The starting design is a 79-residue minibinder that lays two helices against a DUF1858 domain-containing protein from Tumebacillus.

Target sequence: MIRKELTVGEVVQAYPEAIEVFDKHELTFCAGCYITLFSELEKAAGYAAVQDVDRMISDLQRLVERLERVRGAETGCDEHV

Starting binder: PSSLVRRLMRRLRNLIKAAPHMSPRDRLRIIQFFINMVRRVLATEEDPEDIRILTRMLRRLLRMRRRARRDVAEDEANN

Folding the sequences together gives this model.
């Protein structure tokens, strides 16, 4: 579950593919904004002036759900059904 | 290279440009974060070109970390 209270760093370490979502929404962590990695998603989006924070969170949530489905299938969960 | 590997390369280049302007502790913290991220991508990567690129990135990050660790230790010794 992607919540506004997670940090950017926590999300990208768990799901490196999230970089693509952050790039889409123009959330970067360059020199002057590397502190953003350690900020909550909501604050980081504010610092980066993300236009639609709710859309970014939704995009992240959809990405995570897709990745977790793939990971679940690879571990063979529920093969007896 | 894959889209994810290209994006990582760009962000590493930005980190290299930014590093001289960071405190030693901030630099070390960011470098360690990048190492963890590159290692996670490398663990599941199957394309030989992308593996080669990610391995080079990791080696550079490890050199940067050694430098940053020395700088942190020197900074703490002066205080």
């Amino acid at each position: 579950m992607i919540r506004k209270e997670l940090t950017v760093g926590e999300v990208v370490q768990a799901y490196p593919e999230a970089i693509e979502v952050f790039d889409k929404h123009e959330l970067t962590f360059c020199a002057g904004c590397y502190i953003t990695l350690f900020s909550e998603l909501e604050k980081a989006a504010g610092y980066a002036a993300v236009q639609d924070v709710d859309r970014m969170i939704s995009d992240l949530q959809r990405l995570v759900e897709r990745l977790e489905r793939v990971r679940g299938a690879e571990t063979g969960c529920d093969e007896h059904v | 290279p894959s889209s994810l590997v290209r994006r990582l390369m760009r962000r590493l280049r930005n980190l290299i440009k930014a590093a001289p302007h960071m405190s030693p502790r901030d630099r070390l913290r960011i470098i360690q974060f990048f190492i963890n991220m590159v290692r996670r991508v490398l663990a599941t990567e199957e394309d030989p070109e992308d593996i080669r690129i990610l391995t080079r990135m990791l080696r550079r990050l490890l050199r940067m970390r050694r430098r940053a660790r020395r700088d942190v230790a020197e900074d703490e010794a002066n205080n």

All structures and binding outcomes here are computed predictions, with nothing measured experimentally.

Binder helix 1 runs across target Pro16 and Ile19, and its Arg7, Arg10 and Arg11 form salt bridges with target Asp23. Met22, in the binder's connecting loop, rests on target Tyr34. Helix 2 returns over target Phe38, Leu37, Val12 and Gln13 to reach Pro16. Each variant carries replacements in the binder and is compared with its parent, the best design so far.

## Variant 1: positions 7 and 30

p.Arg7His replaces an arginine lying on target Ile19, Glu20 and Asp23, and p.Ile30Gln an isoleucine against target Tyr34, Leu37 and Phe38. Following these replacements, the binder is predicted to bind far more weakly. No reliable pose emerges; a lost salt bridge or an amide in a hydrophobic patch could each be responsible.

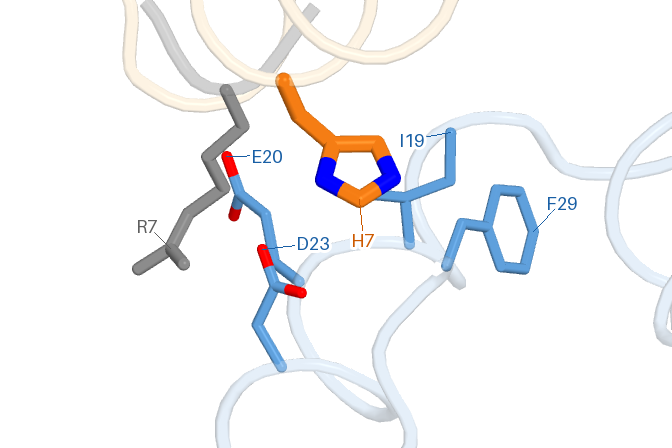
p.Arg7His beside target Ile19, Glu20, Asp23 and Phe29, with the old side chain gray, the new one orange and target residues blue. Here and below, any dashes link polar atoms that lie close in one sampled model; some don't hold up in repeat predictions, and the text doesn't count them.

## Variant 2: positions 4 and 8

p.Leu4Phe and p.Leu8Arg alter two leucines on target Ile19, the first also touching Pro16 and Glu17. In this variant, modelled recognition is far poorer. The binder cannot be placed with confidence, perhaps because this nonpolar contact tolerates added bulk or charge badly.

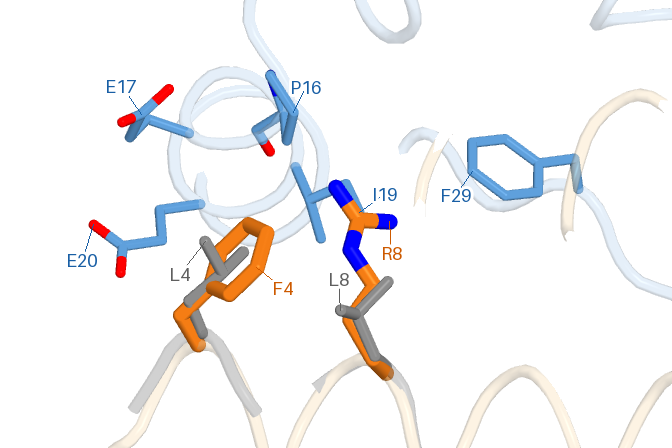
p.Leu4Phe and p.Leu8Arg, overlaid on the parent's pose, near target Pro16, Glu17 and Ile19.

## Variant 3: positions 4 and 7

p.Leu4Tyr and p.Arg7Tyr put rings at two positions that share target Ile19. The change seems to hurt predicted binding badly, leaving the pose uncertain. Tyrosine cannot reproduce the salt bridge to target Asp23, and two rings may crowd the surface.

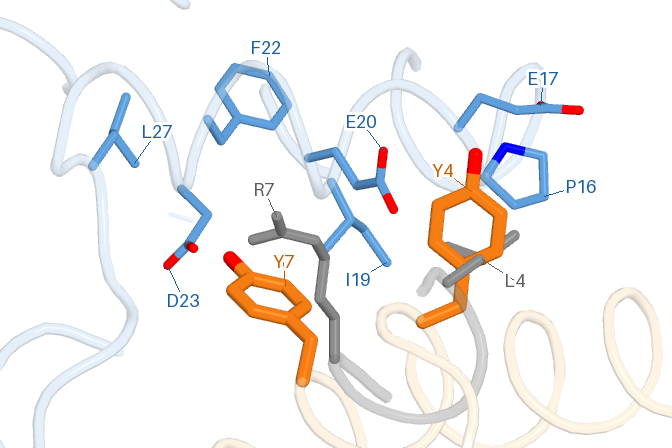
p.Leu4Tyr and p.Arg7Tyr near target Pro16, Ile19, Glu20 and Asp23.

## Variant 4: positions 4 and 18

p.Leu4Gln makes the contact with target Pro16 and Ile19 polar, while p.Ala18Arg enlarges a residue touching target Ala31. This binder is a far weaker predicted hit than the parent. Without a dependable pose, lost hydrophobic packing and crowding by arginine both remain plausible.

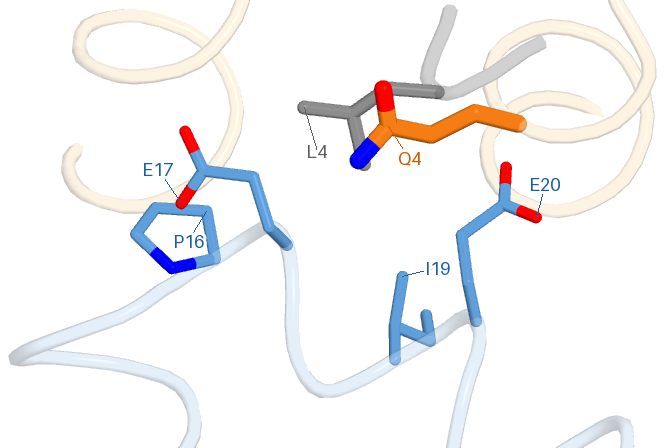
p.Leu4Gln beside target Pro16, Glu17, Ile19 and Glu20.

## Variant 5: positions 7 and 15

p.Arg7Val removes a partner of target Asp23, and p.Leu15Val shortens a residue with no consistent target contact. After these replacements, computed binding is weaker and the placement unclear. Valine lacks both arginine's reach and its charge, making position 7 the likelier cause.

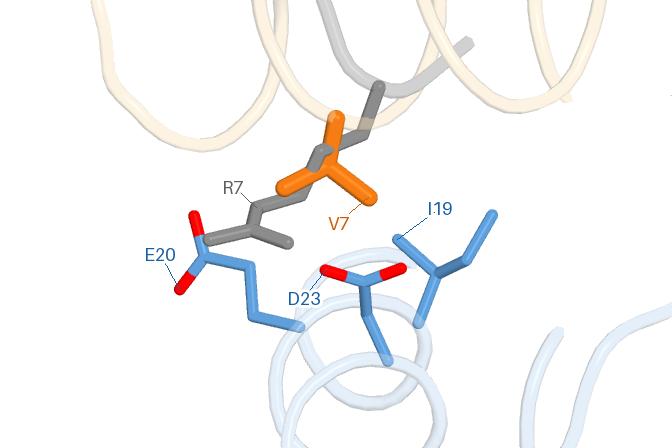
p.Arg7Val facing target Ile19, Glu20 and Asp23.

## Variant 6: positions 7 and 10

p.Arg7Ala and p.Arg10Pro replace two arginines paired with target Asp23. Predicted recognition is poorer, with no settled pose. Lost charge pairing may explain it, though proline could also disturb helix 1.

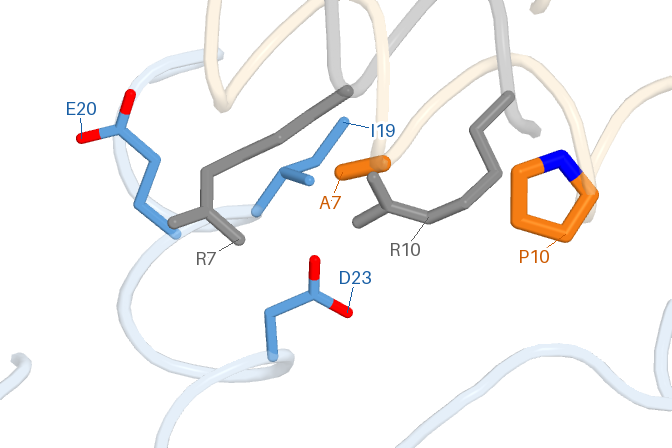
p.Arg7Ala and p.Arg10Pro near target Ile19, Glu20 and Asp23.

## Variant 7: positions 15 and 36

p.Leu15Val returns, now with p.Asn36Tyr at a residue touching target Gln13. The pair seems to do essentially nothing to predicted binding, and the parent stays. Tyrosine keeps that contact, binder Val15 still makes no lasting one, and binder Arg40 stops packing against target Ala14. This tolerance of Val15 supports blaming position 7 in variant 5.

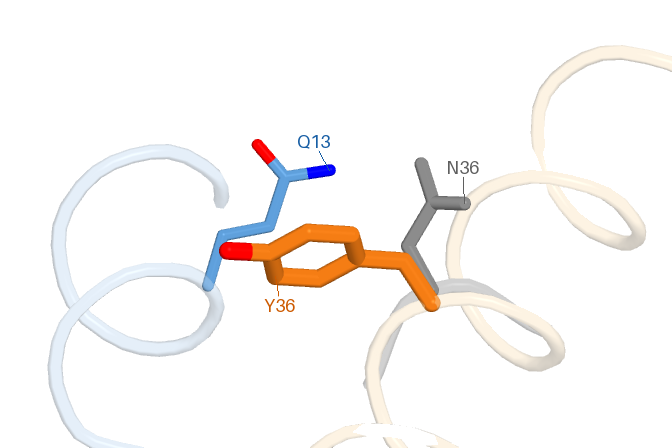
p.Asn36Tyr beside target Gln13.

## Variant 8: positions 4 and 40

p.Leu4Lys puts a charge on the contact with target Pro16 and Ile19; p.Arg40Lys replaces an arginine hydrogen-bonded to the backbone of target Gln13 and Ala14. The result is a much weaker computed hit, lacking a trustworthy pose. Lysine may imitate neither leucine's packing nor arginine's spread of hydrogen-bond donors.

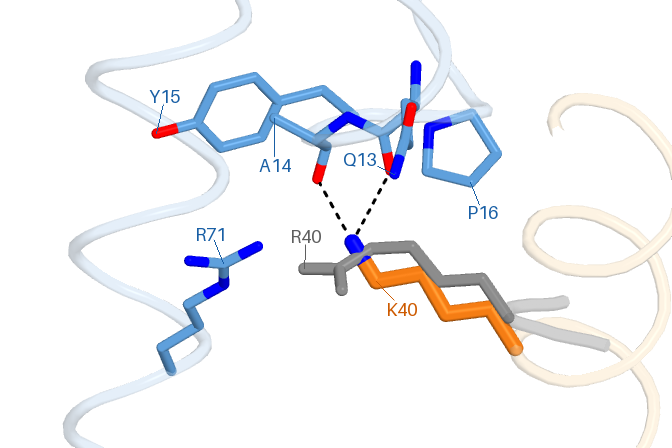
p.Arg40Lys near target Gln13, Ala14, Pro16 and Arg71.

## Variant 9: positions 3 and 30

p.Ser3Tyr enlarges a residue grazing target Glu20, and p.Ile30Val trims the one against target Tyr34, Leu37 and Phe38. With both, the binder is expected to bind more weakly. Its position is unresolved, but valine may underfill the patch, or the tyrosine may fit poorly.

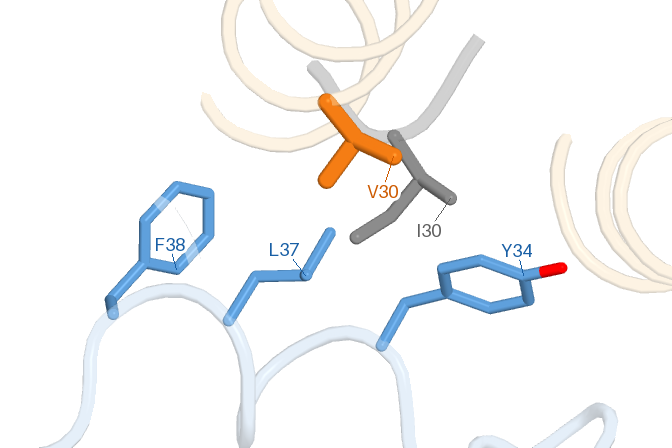
p.Ile30Val beside target Tyr34, Leu37 and Phe38.

## Variant 10: positions 11 and 41

p.Arg11Val removes an arginine that touches target Ile19 and Phe29 and bonds to Asp23 and the Leu27 backbone. p.Val41Met lengthens a residue on target Pro16. Modelled recognition is poorer, with no clear docking. Valine may be too short here, although the methionine could contribute.

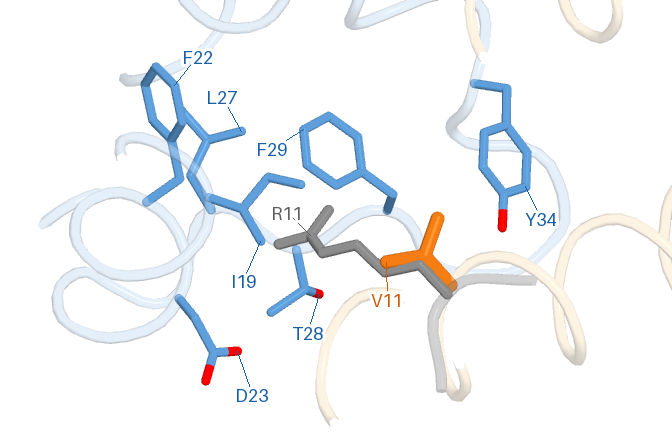
p.Arg11Val near target Ile19, Asp23, Leu27 and Phe29.

## Variant 11: positions 4 and 34

p.Leu4Trp enlarges the leucine on target Pro16, Glu17 and Ile19, while p.Phe34Tyr adds a hydroxyl to a ring without stable target contacts. The change seems to hurt greatly in the prediction, and no convincing pose remains. The indole may be too large, or the hydroxyl may upset the binder's own packing.

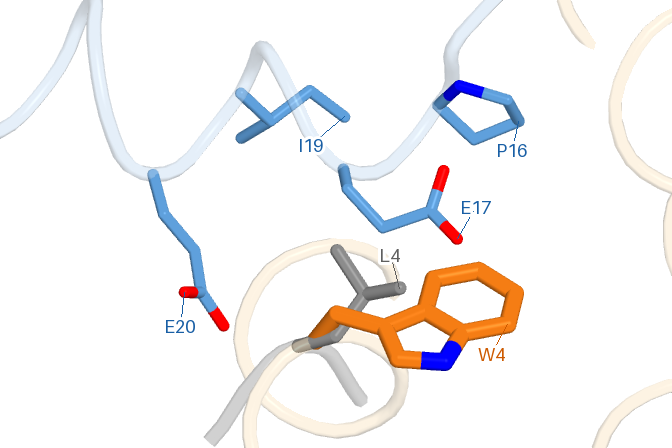
p.Leu4Trp beside target Pro16, Glu17, Ile19 and Glu20.

## Variant 12: positions 33 and 36

p.Phe33Met replaces a ring on target Val12, Gln13 and Leu37, and p.Asn36Arg lengthens another neighbour of Gln13. This binder is a far stronger predicted hit and becomes the parent. Methionine gives up target Val12 but adds Gly9 and Phe38, while arginine lies against Gln13. A flexible chain may follow this surface better than a ring, though either replacement could supply the gain.

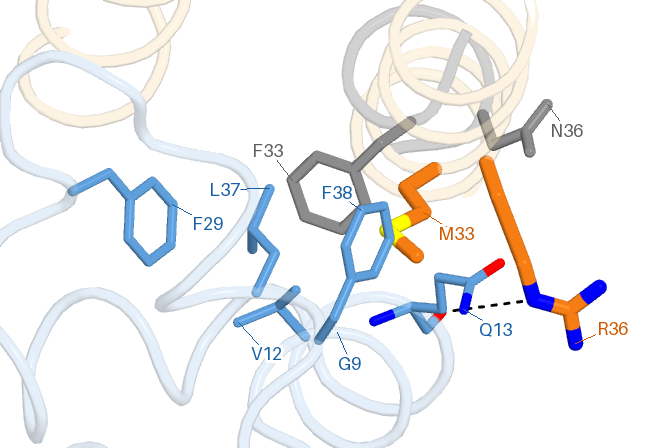
p.Phe33Met and p.Asn36Arg near target Gly9, Val12, Gln13, Leu37 and Phe38.

## Variant 13: positions 14 and 22

p.Asn14Asp changes a residue brushing target Phe29, and p.Met22Tyr the loop residue on target Tyr34. Following these replacements, modelled binding is about as strong as before, and neither is kept. Aspartate stays marginal, while tyrosine retains the packing and hydrogen-bonds to the backbone of target Ala31 and Tyr34. The added bonds bring no evident net benefit.

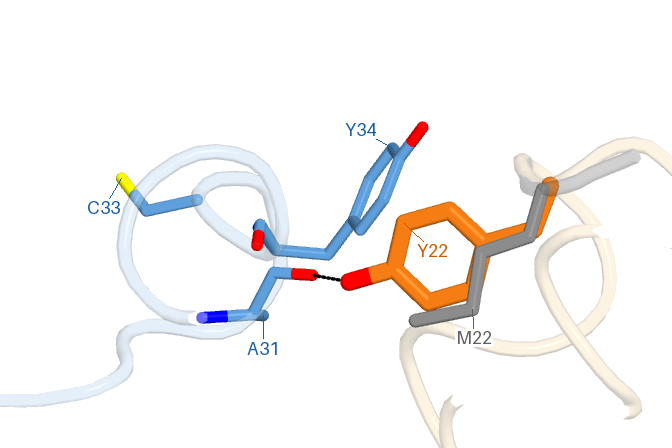
p.Met22Tyr beside target Ala31, Cys33 and Tyr34.

## Variant 14: positions 26 and 40

p.Asp26Ser shortens a residue against target Phe38. p.Arg40Gln neutralizes an arginine that sits near target Arg71, covers Pro16 and bonds to the Ala14 backbone. Predicted recognition is far poorer and the pose indeterminate. Any relief of charge repulsion is apparently outweighed by what the old side chains provide.

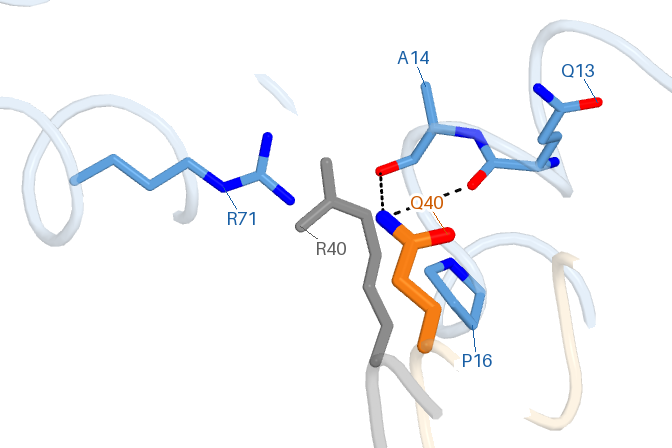
p.Arg40Gln near target Gln13, Ala14, Pro16 and Arg71.

## Variant 15: positions 11 and 33

p.Arg11Asn replaces the arginine on target Asp23, Leu27 and Phe29, and p.Met33Asn the methionine on target Gly9, Gln13, Leu37 and Phe38. The pair seems to hurt computed binding severely. No firm placement results; short amides probably cover these partly hydrophobic surfaces poorly.

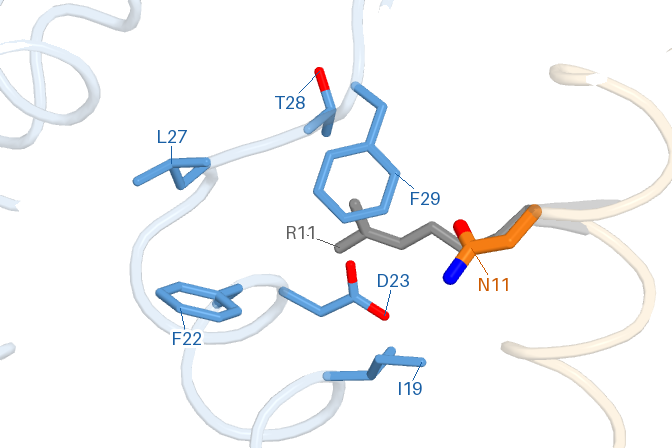
p.Arg11Asn, overlaid on the parent's pose, near target Ile19, Asp23, Leu27 and Phe29.

## Variant 16: positions 11 and 30

p.Arg11Phe exchanges the same arginine for a ring, and p.Ile30Ala cuts back the contact with target Tyr34, Leu37 and Phe38. This is a weaker predicted hit than the parent. Phenylalanine reaches target Ile19, Phe29, Tyr34 and Leu37, and binder Asn14 engages target Phe29 and Cys30. However, alanine only skims its patch and binder Leu8 leaves target Ile19, losses that may outweigh those gains.

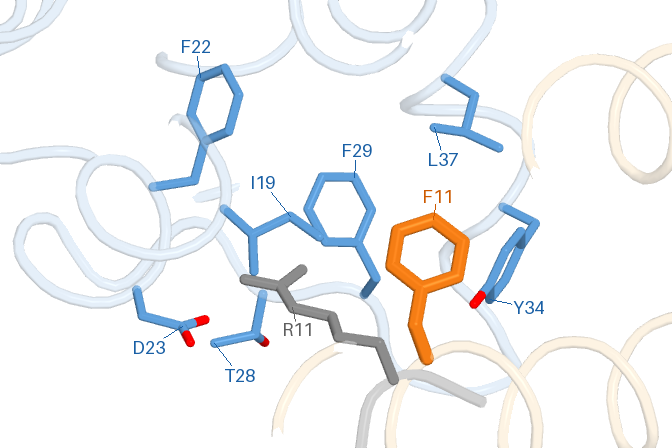
p.Arg11Phe near target Ile19, Asp23, Phe29, Tyr34 and Leu37.

## Variant 17: positions 11 and 33

p.Arg11Leu again removes a salt bridge to target Asp23, while p.Met33Ile puts a branched chain on the contact with target Gly9, Gln13, Leu37 and Phe38. Following these replacements, the binder is predicted to bind far more strongly, and it becomes the parent.

Leucine sits against target Ile19 and Phe29, with a backbone hydrogen bond to Tyr34; isoleucine keeps target Gln13 and Leu37. Binder Asn14, Leu15 and Phe34 now also close around target Tyr34. Better burial of that ring plausibly repays the lost salt bridge, though the credit belongs to the pair.

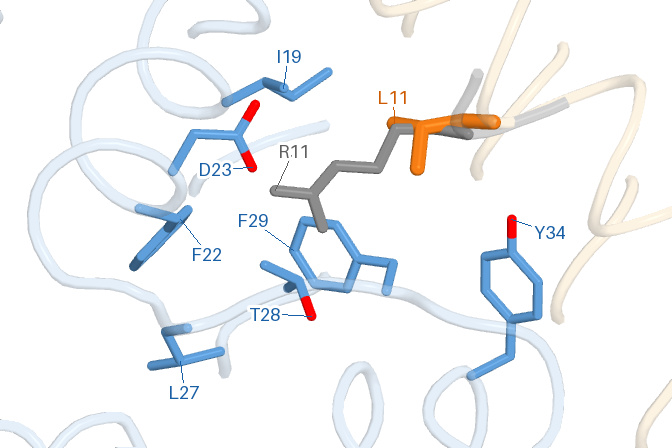
p.Arg11Leu near target Ile19, Asp23, Phe29 and Tyr34.

## Variant 18: positions 4 and 33

p.Leu4Ile shifts the branch point of the residue on target Pro16, Glu17 and Ile19, and p.Ile33Tyr enlarges the one on target Gln13 and Leu37. Modelled recognition is far poorer. Binder Ile4 retains only target Ile19, also losing a backbone hydrogen bond to Glu20, and binder Leu8 disengages. Tyrosine adds target Gly9 and Phe38, so a loosened helix 1 is a plausible cause, whichever replacement brings it about.

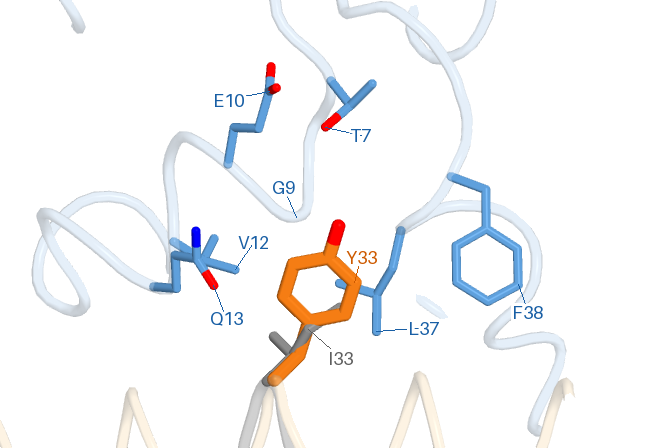
p.Ile33Tyr near target Gly9, Gln13, Leu37 and Phe38.

## Variant 19: positions 29 and 36

p.Arg29Ile replaces an arginine on target Phe38, and p.Arg36Tyr one that now hydrogen-bonds to target Gln13. The change seems to hurt predicted binding sharply. Both new residues keep the packing, but that hydrogen bond disappears, as does one between binder Ser3 and target Glu20. Since tyrosine appears to match asparagine in variant 7, losing the arginines may matter more than gaining the ring.

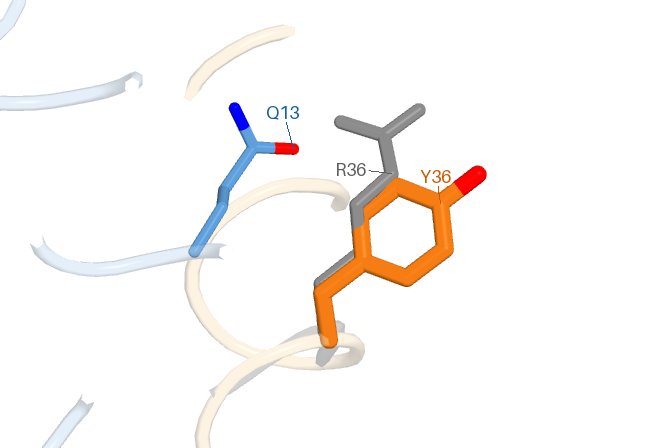
p.Arg36Tyr beside target Gln13.

## What the target wants

The best design is variant 17, predicted to bind far better than the start. It carries p.Arg11Leu, p.Phe33Ile (by way of methionine) and p.Asn36Arg.

Final binder: PSSLVRRLMRLLRNLIKAAPHMSPRDRLRIIQIFIRMVRRVLATEEDPEDIRILTRMLRRLLRMRRRARRDVAEDEANN

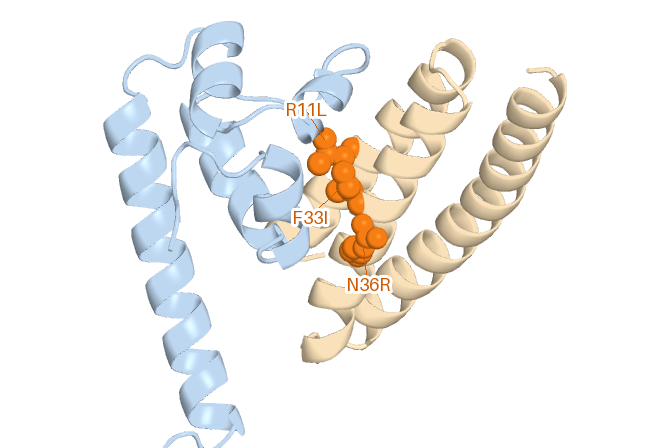
The final complex, with the target pale blue, the binder pale orange and side chains that differ from the start as orange spheres.

Because replacements always come in pairs, preferences at single positions are inferences. On binder helix 1, the predictions favor leucines at 4, 8 and 11 to cover target Pro16, Ile19 and Phe29, with arginines at 7 and 10 for target Asp23. Binder Asn14, Leu15, Met22 and Phe34 enclose target Tyr34.

On helix 2, they favor isoleucine at 30 for target Tyr34, Leu37 and Phe38, and isoleucine or methionine at 33. Arginine suits position 36, where it bonds to target Gln13, and position 40, where it covers target Pro16 despite the nearby Arg71.

The predictions argue against replacing binder Leu4 or Arg7, shrinking Ile30 or making it polar, and placing short polar residues at 11 and 33. Added aromatic bulk brings no predicted gain in any combination tried; the favored interface has medium-sized aliphatic side chains on the hydrophobic patches and arginines alongside them.